Student: The target is the RMT2 domain of protein arginine N-methyltransferase 2 from Eremothecium gossypii: TAAHQDTYLQTELEYIPGALVTKHNRDGVMMDWETDIMRVAAASIVKNREPAECQVLNIGFGMGIIDGFLQEQRPTRHYICEAHPDVLARMRREGWYERPDVVILEGRWQDTLSRLLDDGTVFFDGIYYDTFSEHYTDMLELYDLVVGLIKPCGIFSFFNGLGADRQVCYDVYRRIVELDMATYGMTCEYTTIDLRQLPTWDNVRRSYFNCDHYYHPEISFQ

The starting design is an 87-residue minibinder: MTDEEAEKAIKEMRNHLLYLLEKVEKDEPPDFTKEIPMSFFSEEDQEKIRKFHKDAEEYKEEYKKKGDNPLIIRLFEILVDAYKKFL

Backbone model:
């Protein structure tokens, strides 16, 4: 997992119309067909927010789609964790560092979230995870951090794309998530999203989503 | 069973599922000789796993198919259902 992340961070990225891709072989990192998913996710993770104080964390800026929707929720503080230099450069150009409610955590989420845990002064109403990851073992590392950073009534979610190039794998990963969350005393409930924008793969080397429905995970303490 | 033994069993079960997923994702046939620790399963689920292995032995050529291998799909269904009952 660490080797895969190091490779990604050393890979040059390119923003093209409707997508963020790897420059050398055009793998899709994030695409605008995901917009309806991100709108649902932003509303989902804040629905149990404290009325006077809402702190949100998004791990993986990418194209900024969910962060835009989170800004519409008007959080008290909006943390964004991003490690990729090309993405960080885009965030600077788009003025995200200048927004008074936004805190940018530059670096690998393994490092930056561990520092937040050690500090012990910041906890989140909502956490979202959407990074370029090819292995479920990254999620196992993430779970230990999320449990310590999320408020008791807070909601954790992620872009549920592992195994989504094949229905049987997509179904099994969903069950593994449910099982692993139960070991933390948390439930994972899925809602189905019918994709209104059909994915197009014209500008990417291969598809990464070949299922009829997207399953949105909503994870919280029992 | 102790809490330590139960935690170890859950991790072994999850890791077995991840192994099978990796093989399917790479279009590689899994090594079905890898042992599944039967003592962690109910008698009903142990019987389903034994029947799977008997059928897999009878259909070795289909068992080695890549992609949408019905035997691997059937094994996934048995294991996921059994692991969920464990928790």
């Amino acid at each position: 997992t660490a080797a895969h992340q190091d490779t990604y961070l050393q890979t040059e990225l390119e923003y093209i119309p409707g997508a963020l891709v790897t420059k050398h072989n055009r793998d899709g990192v994030m695409m605008d067909w995901e917009t309806d998913i991100m709108r649902v996710a932003a509303a989902s993770i804040v629905k149990n927010r404290e009325p006077a104080e809402c702190q949100v964390l998004n791990i993986g800026f990418g194209m900024g789609i969910i962060d835009g929707f989170l800004q519409e929720q008007r959080p008290t503080r909006h943390y964004i964790c991003e490690a990729h230099p090309d993405v960080l450069a885009r965030m600077r150009r788009e003025g995200w560092y200048e927004r008074p409610d936004v805190v940018i955590l530059e670096g690998r989420w393994q490092d930056t979230l561990s520092r937040l845990l050690d500090d012990g002064t910041v906890f989140f109403d909502g956490i979202y995870y959407d990074t370029f990851s090819e292995h479920y073992t990254d999620m196992l590392e993430l779970y230990d951090l999320v449990v310590g950073l999320i408020k008791p009534c807070g909601i954790f979610s992620f872009f549920n794309g592992l195994g989504a190039d094949r229905q049987v794998c997509y179904d099994v990963y969903r069950r593994i998530v449910e099982l692993d969350m139960a070991t933390y005393g948390m439930t994972c409930e899925y809602t189905t999203i019918d994709l209104r924008q059909l994915p197009t793969w014209d500008n990417v080397r291969r598809s990464y989503f070949n299922c009829d429905h997207y399953y949105h995970p909503e994870i919280s303490f029992q | 069973m102790t809490d330590e033994e139960a935690e170890k069993a859950i991790k072994e079960m999850r890791n077995h599922l991840l192994y099978l997923l990796e093989k399917v994702e790479k279009d590689e046939p899994p090594d079905f000789t890898k042992e599944i620790p039967m003592s962690f399963f109910s008698e009903e689920d142990q019987e389903k796993i034994r029947k799977f292995h008997k059928d897999a032995e009878e259909y070795k050529e289909e068992y080695k198919k890549k992609g949408d291998n019905p035997l691997i799909i059937r094994l996934f269904e048995i294991l996921v259902d059994a692991y969920k009952k464990f928790l």

Where do they meet?

Tutor: All structures and binding outcomes here are computed, not measured. The binder's first and third helices cover a hydrophobic target patch including Val168, Val172, Ile176 and Leu179. At its edges, binder Arg14 and Asp27 form salt bridges with target Asp180 and Arg166, respectively.

Student: What about changing aspartate 27 to tyrosine, lysine 84 to leucine and leucine 87 to tyrosine? Asp27 has that bridge, Lys84 grazes target Leu179, and Leu87 rests against it.

Tutor: Predicted binding is essentially unchanged, so the start remains the baseline. Tyr27 hydrogen-bonds to target Arg166, while Leu84 and Tyr87 spread around target Leu179, perhaps offsetting the lost bridge.

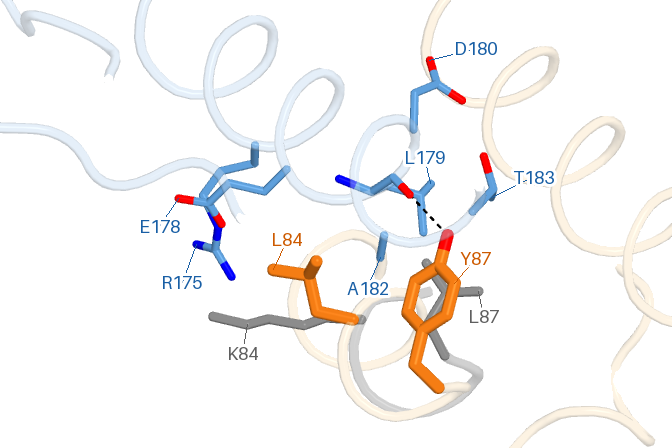
Leucine 87 to tyrosine and lysine 84 to leucine, old side chains gray and new orange, with target Arg175, Leu179 and Ala182 in blue. Only one of the repeated predictions is pictured each time, with dashes for its possible hydrogen bonds; some don't hold up in repeat predictions, and the text doesn't count them.

Student: And valine 24 to methionine with lysine 84 to tyrosine? Val24 touches target Arg166 and Cys169; Lys84 hardly reaches Leu179.

Tutor: Predicted affinity holds about level, and the baseline stays. Met24 keeps the same partners, and Tyr84 reaches target Asp171 and Arg175 without evident benefit.

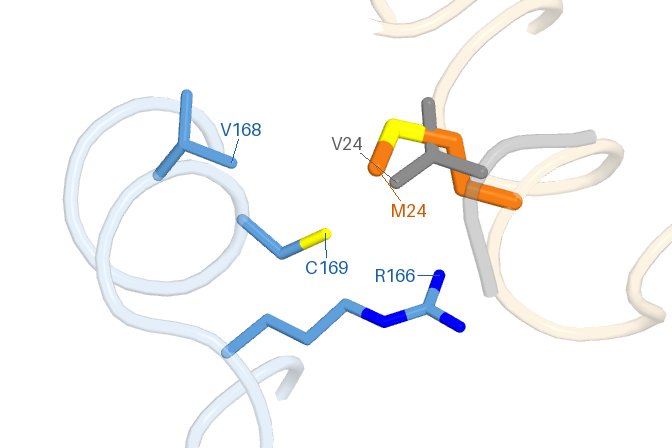
Valine 24 to methionine beside target Arg166, Val168 and Cys169.

Student: Suppose we change that valine 24 to glutamate, and valine 80 to methionine, where it meets target Arg175?

Tutor: The mutant is a poorer predicted binder. Met80 keeps its partner. Glu24 bridges to target Arg166 while binder Asp27 loses its bridge, so the acids may compete.

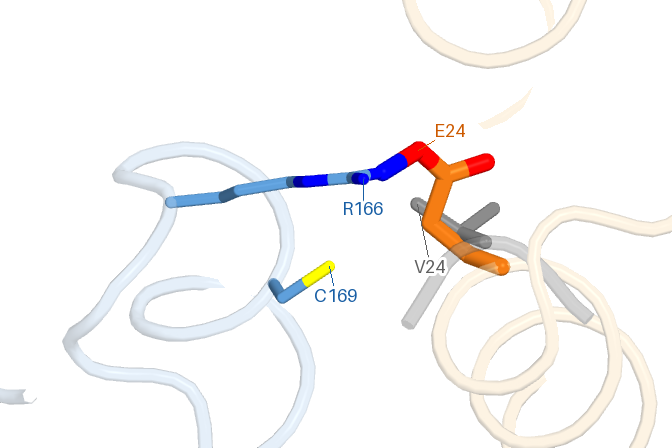
Valine 24 to glutamate beside target Arg166 and Cys169.

Student: What of lysine 26 to alanine and isoleucine 78 to lysine? Neither steadily touches the target.

Tutor: Predicted binding is improved, and this becomes the baseline. Neither new residue makes steady contact either. Binder Ile10 and Arg14 now meet target Leu179, but the contacts don't clearly explain the gain.

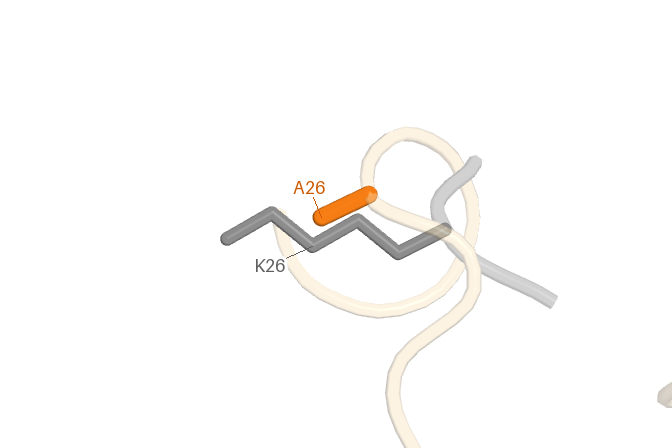
Lysine 26 to alanine, with no target residue near enough to draw.

Student: How about leucine 18 to valine and leucine 21 to tryptophan? Leu18 lies against target Tyr136 and Ile176, Leu21 against Cys169, Val172 and Tyr173.

Tutor: Predicted affinity falls sharply, and no reliable bound arrangement emerges. Tryptophan may be too bulky, valine too short, or both.

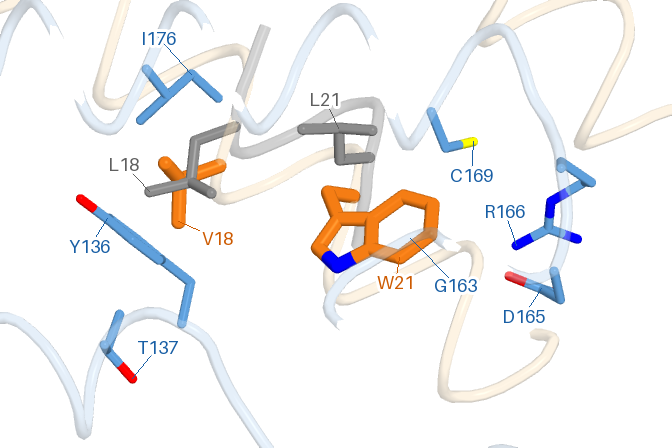
Leucine 21 to tryptophan and leucine 18 to valine, with target Tyr136, Cys169 and Ile176.

Student: And proline 29 to glutamate with tyrosine 83 to histidine? Neither has a steady target partner in this baseline.

Tutor: This mutant is far less likely to bind, by the model. His83 touches target Leu179, and Glu29 stays free. Losing proline might loosen the binder's loop, but neither substitution is isolated.

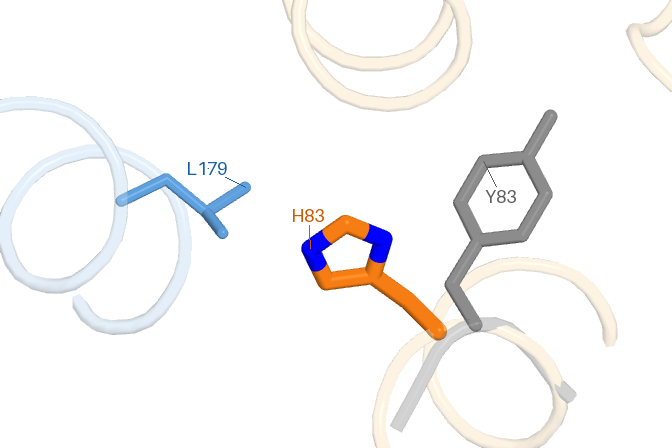
Tyrosine 83 to histidine near target Leu179, with the old binder overlaid on the new pose.

Student: What about isoleucine 10 to threonine, glutamate 47 to lysine and isoleucine 73 to leucine? Ile10 touches target Leu179, Ile73 touches target Arg166, and Glu47 has no steady partner.

Tutor: Predicted binding is probably reduced. The partners stay the same, leaving the cause unclear.

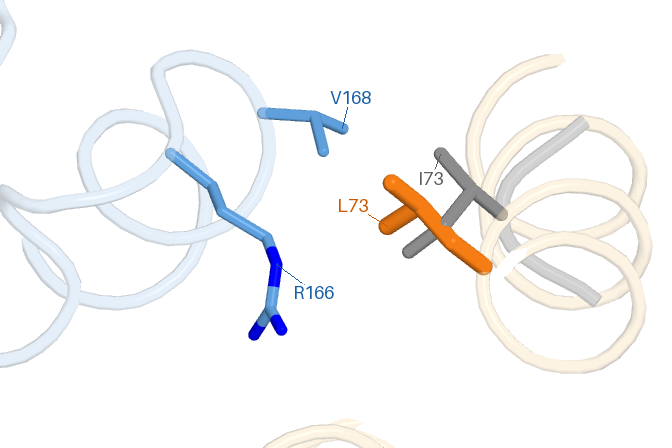
Isoleucine 73 to leucine near target Arg166 and Val168.

Student: Take arginine 14 to glycine, leucine 17 to tyrosine and valine 24 to tyrosine. On the target, Arg14 contacts Ile176, Leu179 and Asp180, Leu17 meets Val172, and Val24 meets Arg166.

Tutor: That is a much poorer predicted binder, with no dependable placement. Glycine cannot form the salt bridge and may destabilize the helix, while the tyrosines could crowd the interface.

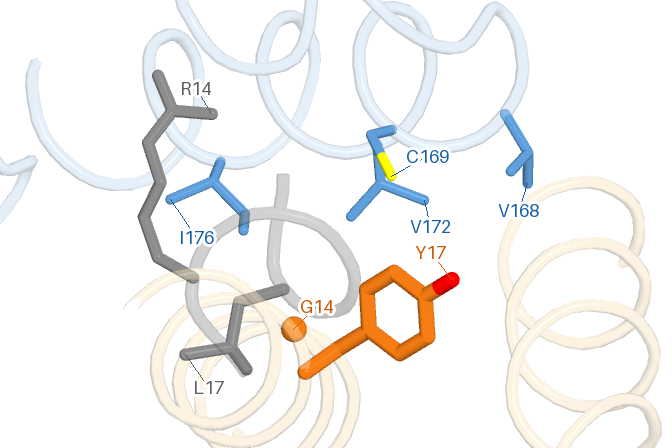
Arginine 14 to glycine and leucine 17 to tyrosine, with target Val172 and Ile176 and the old binder overlaid on the new pose.

Student: And leucine 18 to phenylalanine, valine 24 to aspartate and leucine 87 to aspartate? Leu18 touches target Tyr136 and Ile176, Val24 target Arg166, and Leu87 now target Arg175.

Tutor: Predicted binding is about unchanged, so the baseline stands. The binder shifts: Phe18 adds target Leu140 and Tyr173, Asp24 bridges to target Arg166, and Asp87 disengages. Position 18 apparently has room for a ring.

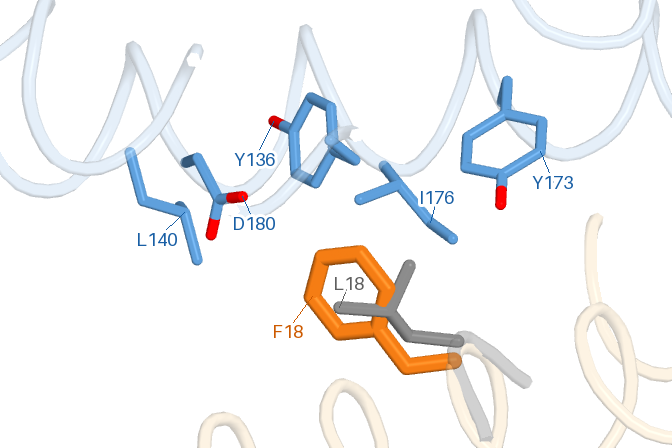
Leucine 18 to phenylalanine among target Tyr136, Leu140, Tyr173 and Ile176.

Student: What of lysine 34 to glutamate with leucine 87 to isoleucine? Lys34 lacks steady contact; Leu87 leans on target Arg175 and hydrogen-bonds to it through the backbone.

Tutor: Predicted affinity falls. Ile87 trades target Arg175 for Leu179 and Ala182. Since the Asp87 mutant tolerates losing Arg175, that loss alone seems an insufficient explanation.

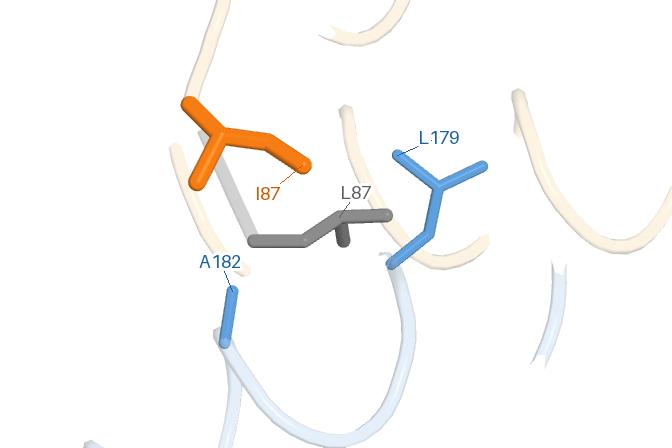
Leucine 87 to isoleucine near target Leu179 and Ala182, with the old binder overlaid on the new pose.

Student: Consider glutamate 25 to valine, phenylalanine 76 to tryptophan and leucine 87 to tryptophan. Glu25 hydrogen-bonds to target Tyr173, Phe76 covers target Val168, Cys169 and Val172, and Leu87 meets target Arg175.

Tutor: Predicted binding is greatly reduced. Val25 loses the hydrogen bond, Trp76 loses target Cys169, and Trp87 touches Arg175 without the backbone bond. Lost polar contacts and added bulk may both matter.

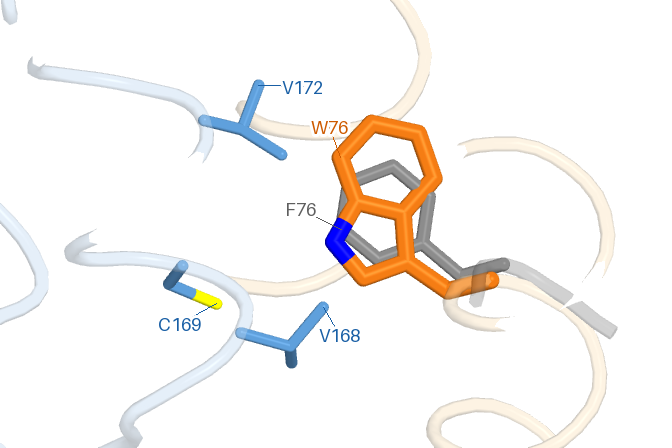
Phenylalanine 76 to tryptophan beside target Val168, Cys169 and Val172.

Student: And isoleucine 10 to leucine, phenylalanine 76 to leucine and leucine 87 to isoleucine? The originals touch target Leu179, the Val168 patch and Arg175, respectively.

Tutor: By the model, this mutant is less likely to bind. Leu10 keeps its partner and Ile87 moves to target Glu178, Leu179 and Ala182. Leu76 only skims the target valines, suggesting it is too small.

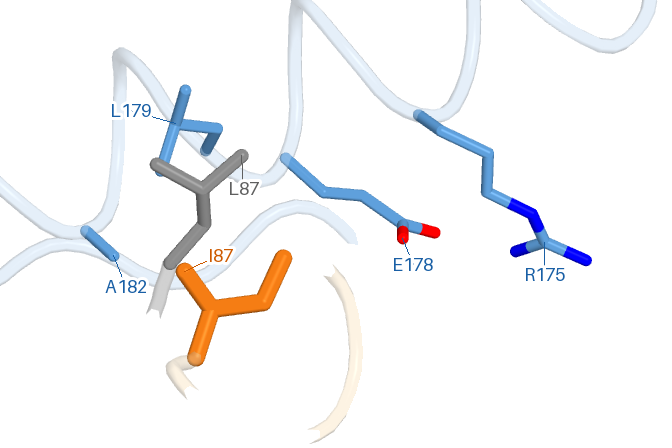
Leucine 87 to isoleucine near target Arg175, Glu178, Leu179 and Ala182, with the old binder overlaid on the new pose.

Student: How about leucine 17 to phenylalanine and aspartate 27 to glutamine? Leu17 touches target Val172; Asp27 bridges to target Arg166.

Tutor: Predicted affinity rises slightly, giving a new baseline. Phe17 spans target Val172 and Ile176, while Gln27 only brushes Arg166. The binder shifts, bringing its Ile36 onto target Val168, so new hydrophobic contact may outweigh the lost bridge.

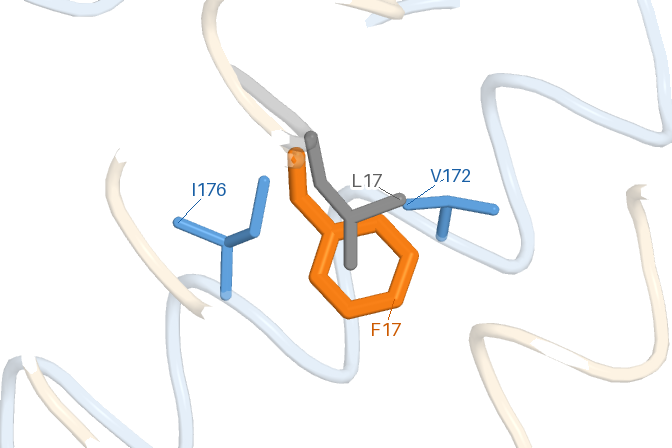
Leucine 17 to phenylalanine beside target Val172 and Ile176.

Student: What about phenylalanine 17 to methionine, threonine 33 to tyrosine and leucine 75 to valine? Phe17 covers target Val172 and Ile176, Thr33 pairs backbones with target Gln167 and Val168, and Leu75 touches target Leu179 and Ala182.

Tutor: This is a better predicted binder and becomes the baseline. Met17 and Tyr33 keep those contacts, while Val75 nearly loses its own. Flexible methionine may fit more easily, but no single substitution can take credit.

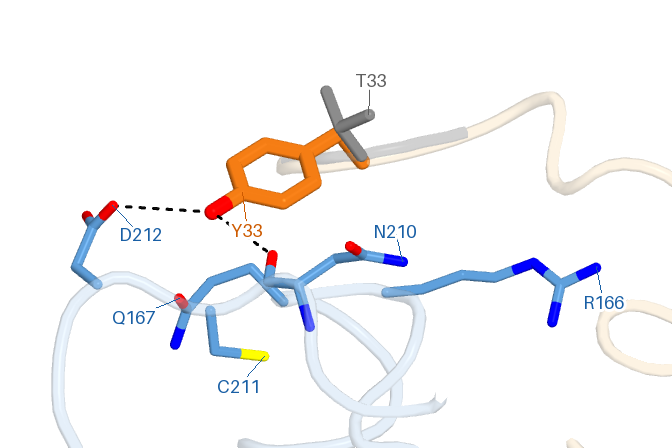
Threonine 33 to tyrosine near target Arg166, Gln167 and Asn210.

Student: And proline 30 to glycine with tyrosine 33 to aspartate? Pro30 rests on target Asp165 and Arg166; Tyr33 makes that backbone pairing.

Tutor: Predicted affinity hardly moves, and the baseline stays. Gly30 loses contact, but Asp33 keeps the pairing, which apparently tolerates quite different side chains.

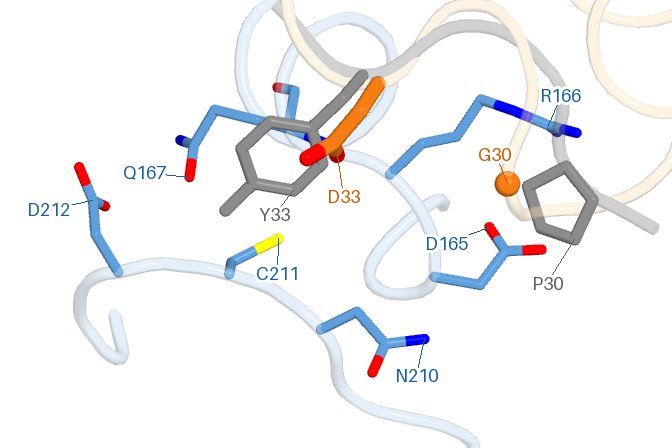
Tyrosine 33 to aspartate and proline 30 to glycine near target Asp165, Arg166 and Gln167.

Student: Which design is best overall?

Tutor: The one carrying Met17, Ala26, Gln27, Tyr33, Val75 and Lys78, a far better predicted binder than the start: MTDEEAEKAIKEMRNHMLYLLEKVEAQEPPDFYKEIPMSFFSEEDQEKIRKFHKDAEEYKEEYKKKGDNPLIIRVFEKLVDAYKKFL

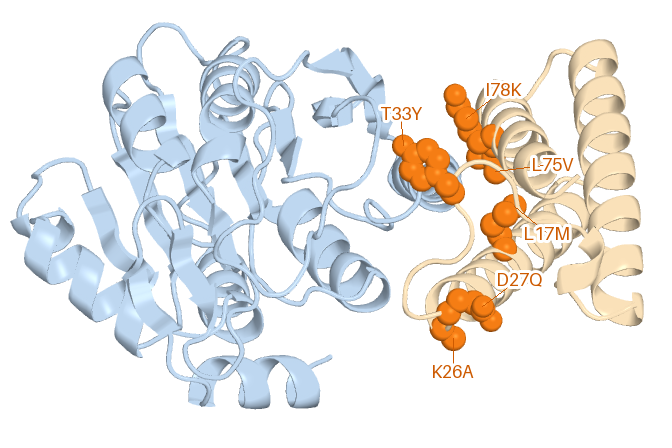
The final complex, with target pale blue, binder pale orange and side chains that differ from the start as orange spheres.

Student: What does this target want from a binder?

Tutor: The predictions favor hydrophobic side chains at binder positions 17, 18 and 21, covering target Tyr136, Cys169, Val172, Tyr173 and Ile176. Polar contacts flank them: binder Arg14 with target Asp180, and binder Glu25 with target Tyr173. In the final pose, the binder's backbone at position 33 pairs with target Gln167 and Val168, while its Lys78 and Lys85 bridge to target Glu178 and Asp171.

Because substitutions come in groups, the warnings are tentative. The predictions disfavor mutants that remove binder Arg14, Glu25 or Pro29, combine a smaller residue 18 with a bulkier 21, or replace Phe76 in the earlier pose. Extra contacts alone do not reliably improve predicted binding.